Nanobody substitutions on the strands of a bacterial Tat signal domain protein

The surface covered by this nanobody is made mostly of β-strands, where hydrophobic side chains lie among polar and charged ones and some backbone is open to hydrogen bonding. It belongs to a bacterial Tat pathway signal sequence domain protein, of which the sequence here may be one domain. All structures and outcomes are model predictions, and experiments might show different effects on binding.

Target: MAQDKPAAESAPKEAIDIELNKLEPGNNGCRAFMVMHNGTARTYSNLQLDLVVFDPKGIIVDQLAVDMAPLSAGKTMVKVFEIAGHDCGNFGRVLLNDVLTCKAGDAAVEHCIDLLVPTSRAPIGFIK

Starting nanobody: QVQLVESGGGLVQAGGSLRLSCAASGRTDIILKMGWFRQAPGKERDIVAAIILKFDVTYYADSVKGRFTISRDNAKNTVYLQMNSLKPEDTAVYYCNAYLPSLGYSGGYDSWGQGTQVTVSS

A model of the two together, with the target as the first chain:
Amino acid sequence: MAQDKPAAESAPKEAIDIELNKLEPGNNGCRAFMVMHNGTARTYSNLQLDLVVFDPKGIIVDQLAVDMAPLSAGKTMVKVFEIAGHDCGNFGRVLLNDVLTCKAGDAAVEHCIDLLVPTSRAPIGFIK
Amino acid sequence: QVQLVESGGGLVQAGGSLRLSCAASGRTDIILKMGWFRQAPGKERDIVAAIILKFDVTYYADSVKGRFTISRDNAKNTVYLQMNSLKPEDTAVYYCNAYLPSLGYSGGYDSWGQGTQVTVSS
């Protein structure tokens, strides 16, 4: 008789999925493609992320501010941005370090960092 | 609302040195990175050097590595560019840059000084 685990049947809590989908060479750096899915009931007018970029040895090489808004409730979208001055091969991982601004309409939304779920399909990790 | 004021440019012979300064004022508490760009007539504005303020991480363009050094004085909200072994191809207007998170609904943005001329004669 095996020990039964409760089935994991509940839907995931509200989350904003953010996937580092692809890195490719750009004209003056490395272009990053982020695929966002807003699984919350809010439409965000600002969702500005503080991203820290590490090299393969784990040493910080850059920091960016990228706003993923506007992001409608239930929407999946792609955001493309360039990490200037670096080849894509210089990166080891990306850290979602903080949420700098988070608003729905004119209202500040607290603790947006807790809603964000980073993943990666690129050869480097995307962590929180 | 960040204001940047450069100083220290001028005319110098090849092989010489100059030190540029950039004083920042206003909302300096939100600046993520500071740096120097340069633009020669008819050319694009190119990065020279940058520093990530929170982590003291520096970046240099290949053309200036080993010759130029970026540094800062946090007490004065000032960054410096020490330029040694100057070459005629370093001749350009040098601009101080600050990279800030957005104040609205855009991503991060750049603020610029008015520029200071550096001329390197043979």

Numbering is sequential along each chain and follows no antibody scheme. Target residues are marked as such; all others are the nanobody's. Each round was compared with the reference, the best design up to that point.

Round 1. F55→Y altered a CDR2 ring that rested on target V52 and I60, and L103→K a CDR3 residue with no lasting contact. The design ranked about level with the start, which remained the reference. Tyrosine kept both contacts, presumably because it kept the ring, and lysine found no partner.

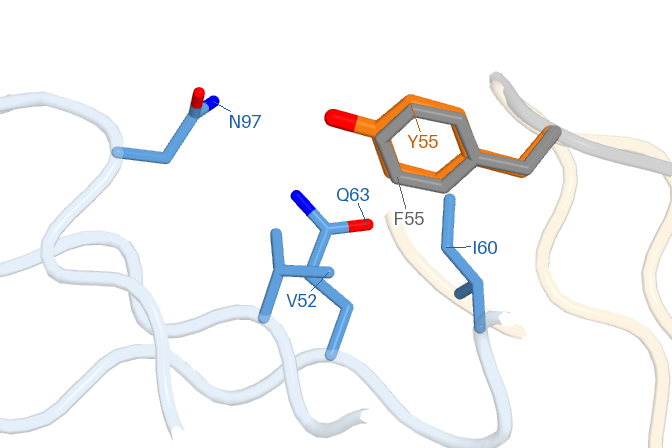
F55→Y beside target V52, I60, Q63 and N97, with the old side chain gray, the new one orange and target residues blue. In every panel, a dashed line is a polar contact in that particular model; the text goes by what most predictions agree on, which may be fewer bonds.

Round 2. V57→L enlarged a CDR2 side chain lying against target I60, while G108→Y replaced a CDR3 glycine that hydrogen-bonded to target A65, backbone to backbone. The pair ranked far lower and was dropped. No reliable binding arrangement emerged. Closely paired backbones may leave no room for a ring, though the leucine could also have contributed.

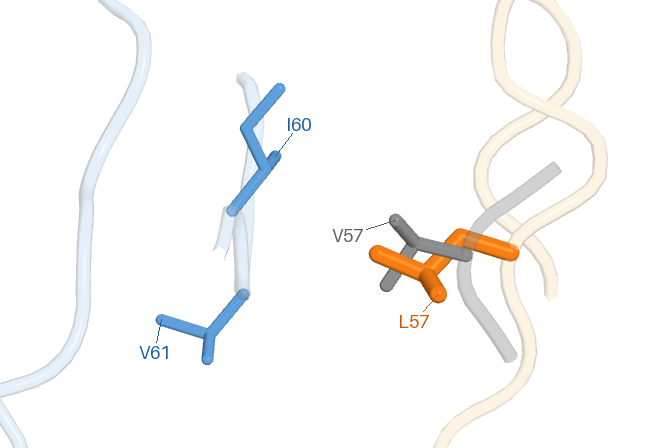
V57→L near target I60 and V61.

Round 3. L32→S changed a CDR1 residue that grazed target Q63 and A65. G107→S and G108→D changed two CDR3 glycines, the first skimming target Q48, A65 and D67, the second bonded to target A65. Predicted binding was much worse, so none was kept. The complex was too uncertain to interpret, although G108 had again been replaced.

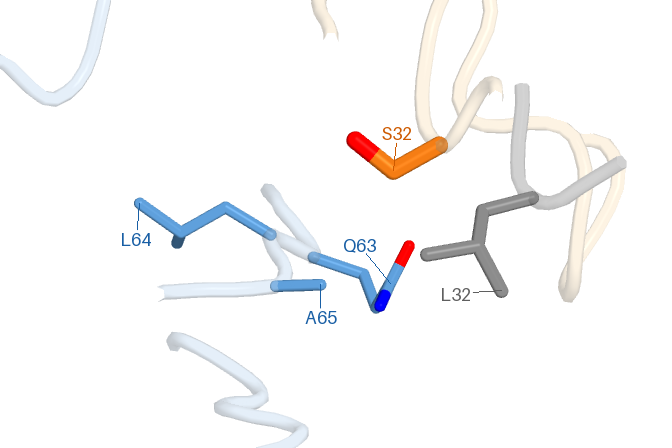
L32→S near target Q63, L64 and A65.

Round 4. L32→I was combined with F55→Y and, in CDR3, Y105→G. L32 had grazed target Q63 and A65, F55 had covered target V52 and I60, and Y105 had brushed target S45, N46, D67 and A69. This design ranked higher and became the reference. I32 settled against target Q63 and A65, Y55 also reached target Q63, and G105 made only glancing contact, while K33 lost a hydrogen bond to the target's Q63 backbone. Closer packing or a freer CDR3 may have helped, but no substitution was isolated.

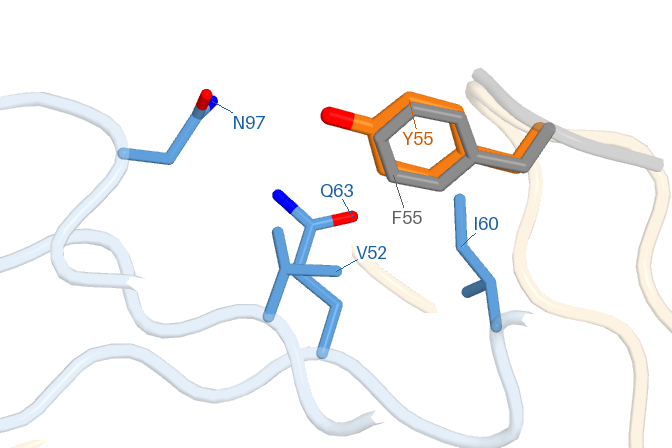
F55→Y with target V52, I60, Q63 and N97.

Round 5. K33→R changed CDR1's salt-bridge partner for target D62, G105→Y restored a ring where glycine had skimmed target D67 and K79, and G108→W added bulk at the bond to target A65. The result ranked far worse and was discarded. The model could not place it with confidence. Arginine preserves the charge, so crowding at 108 is the more tempting inference.

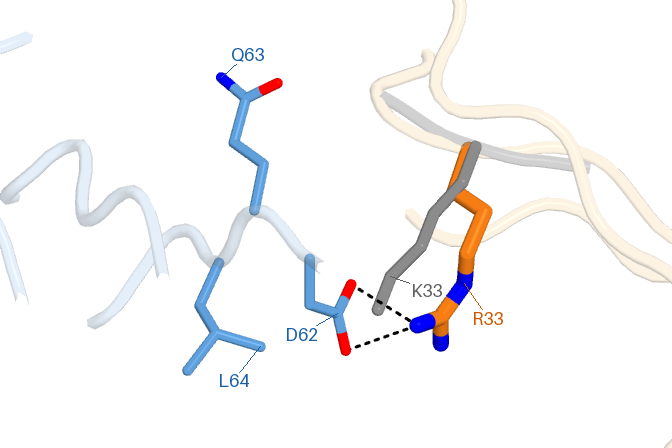
K33→R beside target D62, Q63 and L64.

Round 6. Y55→T removed the ring on target V52, I60 and Q63. In CDR3, P101→M replaced a proline touching target A65, and L103→Q a residue whose backbone bonded to target N46. A much lower ranking left the reference unchanged. No dependable complex was found; losing either aromatic packing or proline's stiffness could have been responsible.

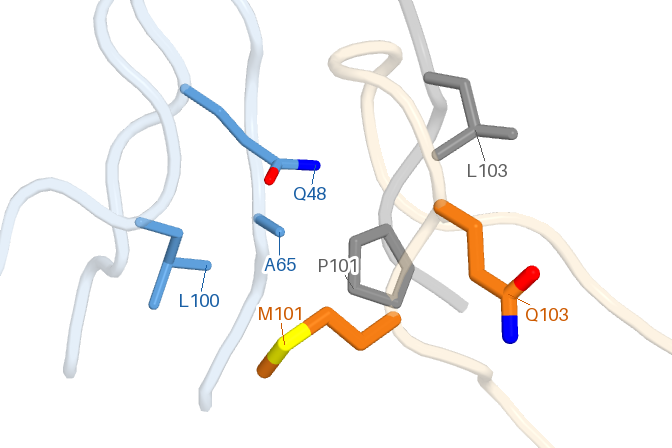
P101→M and L103→Q near target Q48, A65 and L100.

Round 7. K54→L changed a CDR2 residue that only brushed target Q63. Y99→L removed a CDR3 ring that lay on target L64 and bonded to the target's A65 backbone, and G108→V altered the other partner of that alanine. The design was predicted to bind far worse and was set aside. Its placement was again uncertain. Leucine lacks tyrosine's hydroxyl, so both links to target A65 may have suffered.

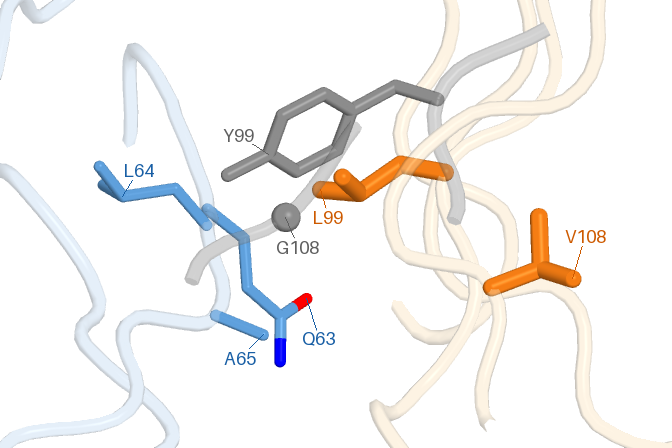
Y99→L and G108→V beside target Q63, L64 and A65.

Round 8. G104→K and G107→D put charges into CDR3, where G104 had lightly touched target N46 and D67, and G107 target A65, V66 and D67. The pair ranked better and was carried forward. D107 formed a salt bridge with target K79 and a hydrogen bond to the target's D67 backbone. Backbone bonds linked K104 to target N46 and S106 to target Q48, and K33 regained its bond to target Q63, which Y55 no longer packed against. Charge pairing is a plausible cause, though aspartate was never tested alone.

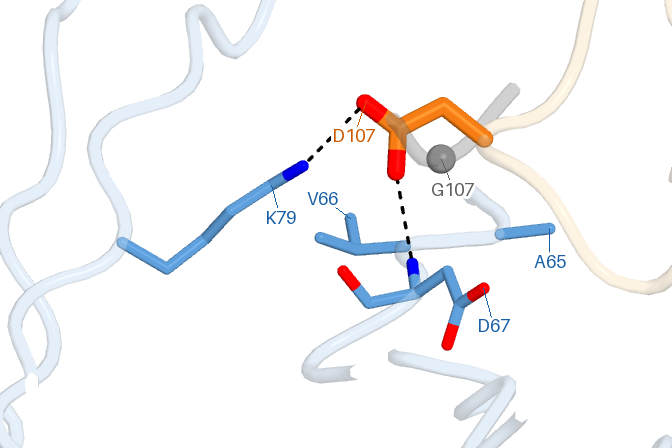
G107→D with target A65, V66, D67 and K79.

Round 9. I52→L reshaped a CDR2 contact with target D62. S102→Y changed a CDR3 residue bonded through its backbone to target Q48, and G105→D one that skimmed target N46, Q48, D67 and T101. Together they ranked far lower and were not retained. L52 added target Q63 and D105 bonded to target N46, but Y102 merely leaned on target Q48. Bonds from K33 and K104 vanished, as did P101's contact with target L100. The larger CDR3 side chains may have unseated the loop.

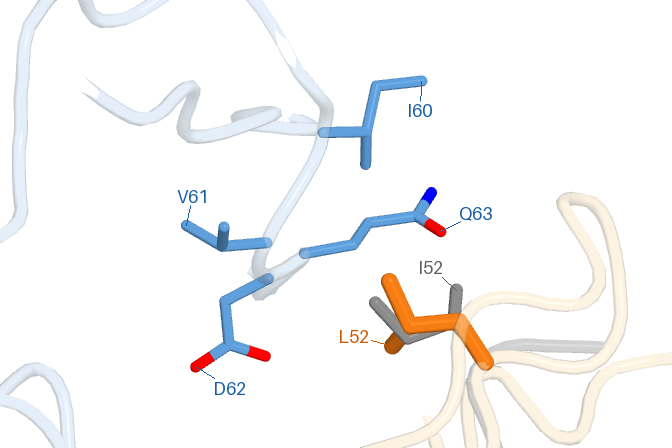
I52→L beside target I60, V61, D62 and Q63.

Round 10. I32→R, alone, replaced a side chain resting on target Q63. Predicted binding fell sharply, and isoleucine stayed. Arginine only grazed target Q63 and L100. Y55 left target I60, P101 left target L100 and K33 lost its hydrogen bond, while I47 and Y59 made contacts elsewhere. A long, charged side chain apparently fitted poorly and disturbed the wider interface.

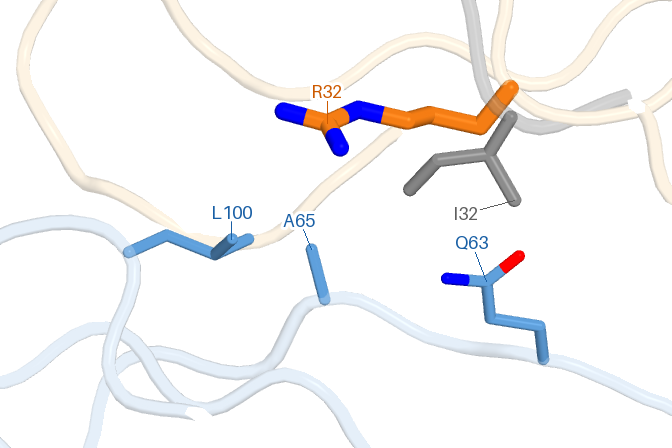
I32→R near target Q63, A65 and L100.

Round 11. K54→D reversed a charge with no stable partner, Y59→F changed a CDR2 residue just reaching target G85, and D107→E lengthened the acid bound to target D67 and K79. The design ranked much worse and was dropped. D54 remained unpaired, and F59 met target H86. E107 kept the salt bridge but traded the hydrogen bond for packing on target V66, and P101 and S102 lost their contacts. The extra length may have displaced CDR3, although the other substitutions cannot be excluded.

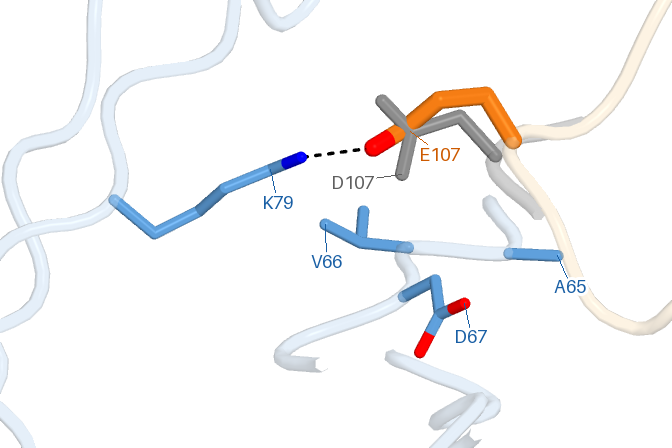
D107→E with target A65, V66, D67 and K79.

Round 12. I52→L was tried by itself, at the contact with target D62. The ranking was essentially unchanged, and the reference stood. Leucine added packing on target Q63, while K33 lost its bond there. This points to the CDR3 substitutions as the likelier trouble in round 9.

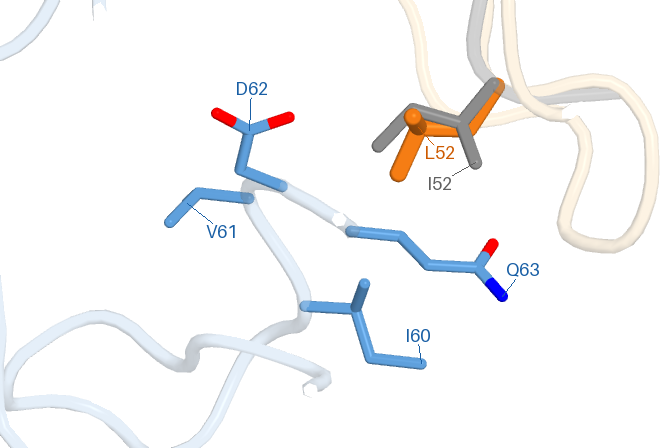
I52→L alone, near target I60, V61, D62 and Q63.

Round 13. Y55→I exchanged the ring on target I60 for a branched side chain. It ranked lower, so tyrosine was kept. Isoleucine still touched target I60, but P101 lost target L100, and I47 and Y59 gained other contacts. The local contacts do not explain the decline; a broad ring may seat the nanobody better.

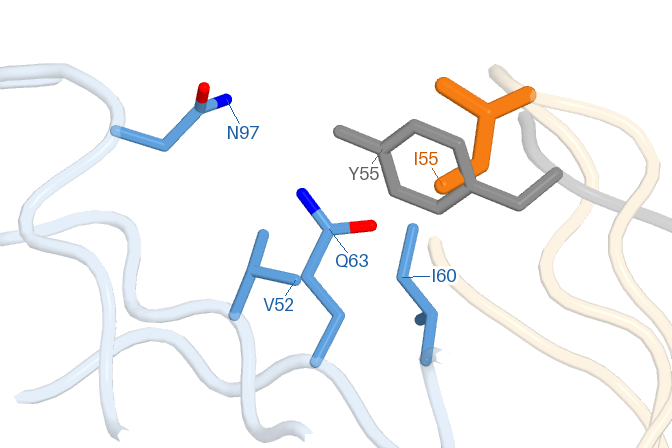
Y55→I beside target V52, I60, Q63 and N97.

Round 14. I32→Y introduced a ring where isoleucine lay against target Q63. The design was predicted to bind better and took over as the reference. Tyrosine spread across target Q63, L64 and A65 and hydrogen-bonded to target D50, although K33 lost its bond to target Q63. A flat ring with a polar tip seems suited to covering the strand and reaching the neighboring acid.

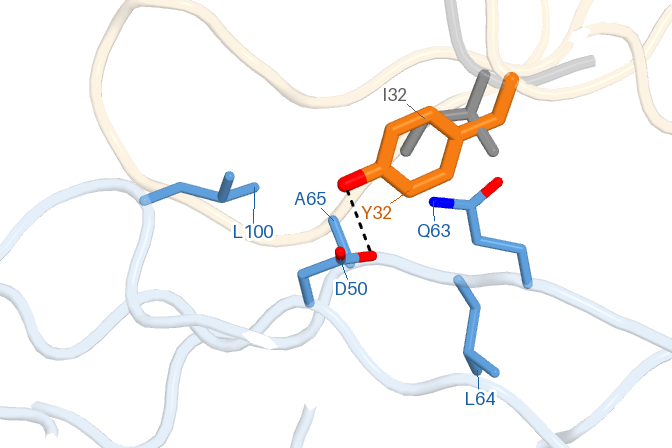
I32→Y with target D50, Q63, L64, A65 and L100.

Round 15. Y32→L returned the starting residue to the position that now touched target D50, Q63, L64 and A65. It ranked worse, and Y32 stayed. Leucine held only target Q63. K33 recovered its hydrogen bond, but G105 lost a backbone bond to target N46. Hydrophobicity alone apparently could not replace tyrosine's reach.

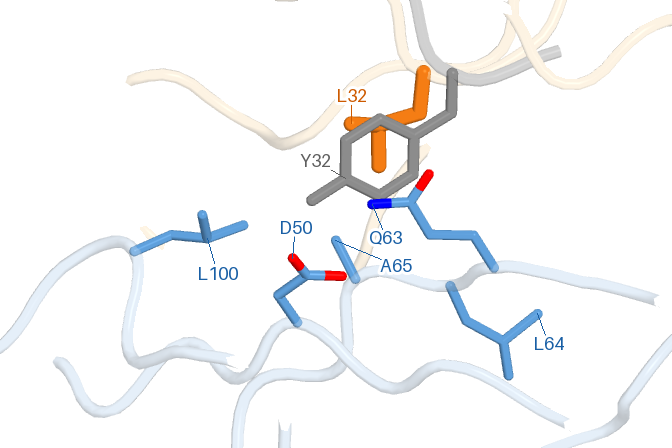
Y32→L near target D50, Q63, L64, A65 and L100.

Round 16. Y32→D removed that same ring, V57→A trimmed the contact with target I60, and G105→L replaced a glycine bonded to target N46. The combination ranked far lower and was discarded. The nanobody shifted: D32 and L105 made only faint contacts, A57 had no steady one, and Y55 and P101 lost packing, while F37 met target A84 and G85. Repulsion between D32 and target D50 may have added to the damage.

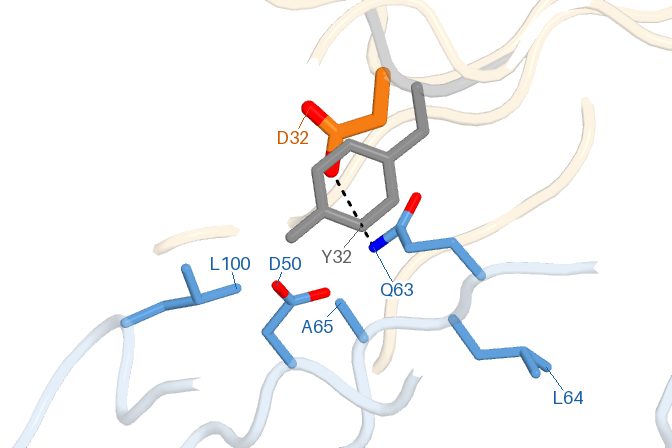
Y32→D beside target D50, Q63, L64, A65 and L100.

Round 17. Y32→P replaced the ring spanning target D50 and Q63 to A65, and I52→L changed a residue resting on target V61 and D62. Predicted binding was far worse, and neither was adopted. Proline scarcely reached target Q63, L52 kept only target D62, and P101 lost target L100. Since I52→L had been neutral in an earlier reference, proline was the likelier cause.

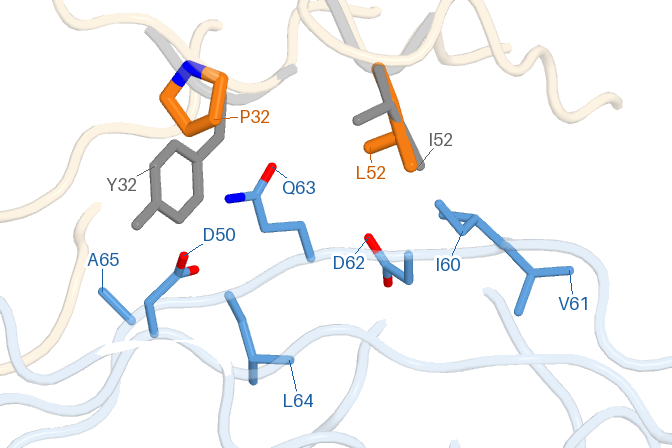
I52→L and Y32→P near target D50 and the stretch from I60 to A65.

The best design overall came from round 14 and ranked far higher than the start, with a confidently predicted interface. It carried L32→Y, F55→Y, G104→K, Y105→G and G107→D.

Final nanobody: QVQLVESGGGLVQAGGSLRLSCAASGRTDIIYKMGWFRQAPGKERDIVAAIILKYDVTYYADSVKGRFTISRDNAKNTVYLQMNSLKPEDTAVYYCNAYLPSLKGSDGYDSWGQGTQVTVSS

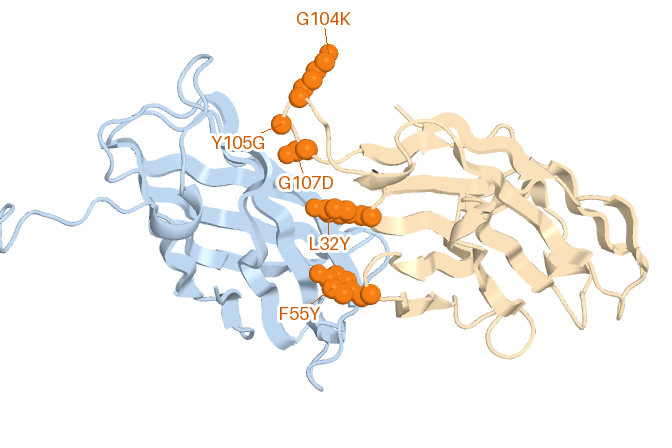
The final complex, with the target pale blue, the nanobody pale orange and side chains that differ from the start as orange spheres.

The predictions favor a nanobody that follows the target from I60 to D67. The clearest preference is for tyrosine at 32, covering target Q63 to A65 and bonding to target D50. A ring at 55 suits target V52 and I60, supported by V57, while 52 accepts isoleucine or leucine. K33 pairs with target D62, and a short acid at 107 appears to suit target K79 and the backbone of target D67. Y99 and G108 hold target A65, P101 rests on target L100, and the backbones of S102, G105 and S106 bond to target N46 and Q48.

The predictions disfavor arginine at 32 and, less strongly, leucine there or isoleucine at 55. Aspartate or proline at 32, larger side chains at 102 or 105, and any replacement of G108 also look risky, though these were tested only alongside other substitutions.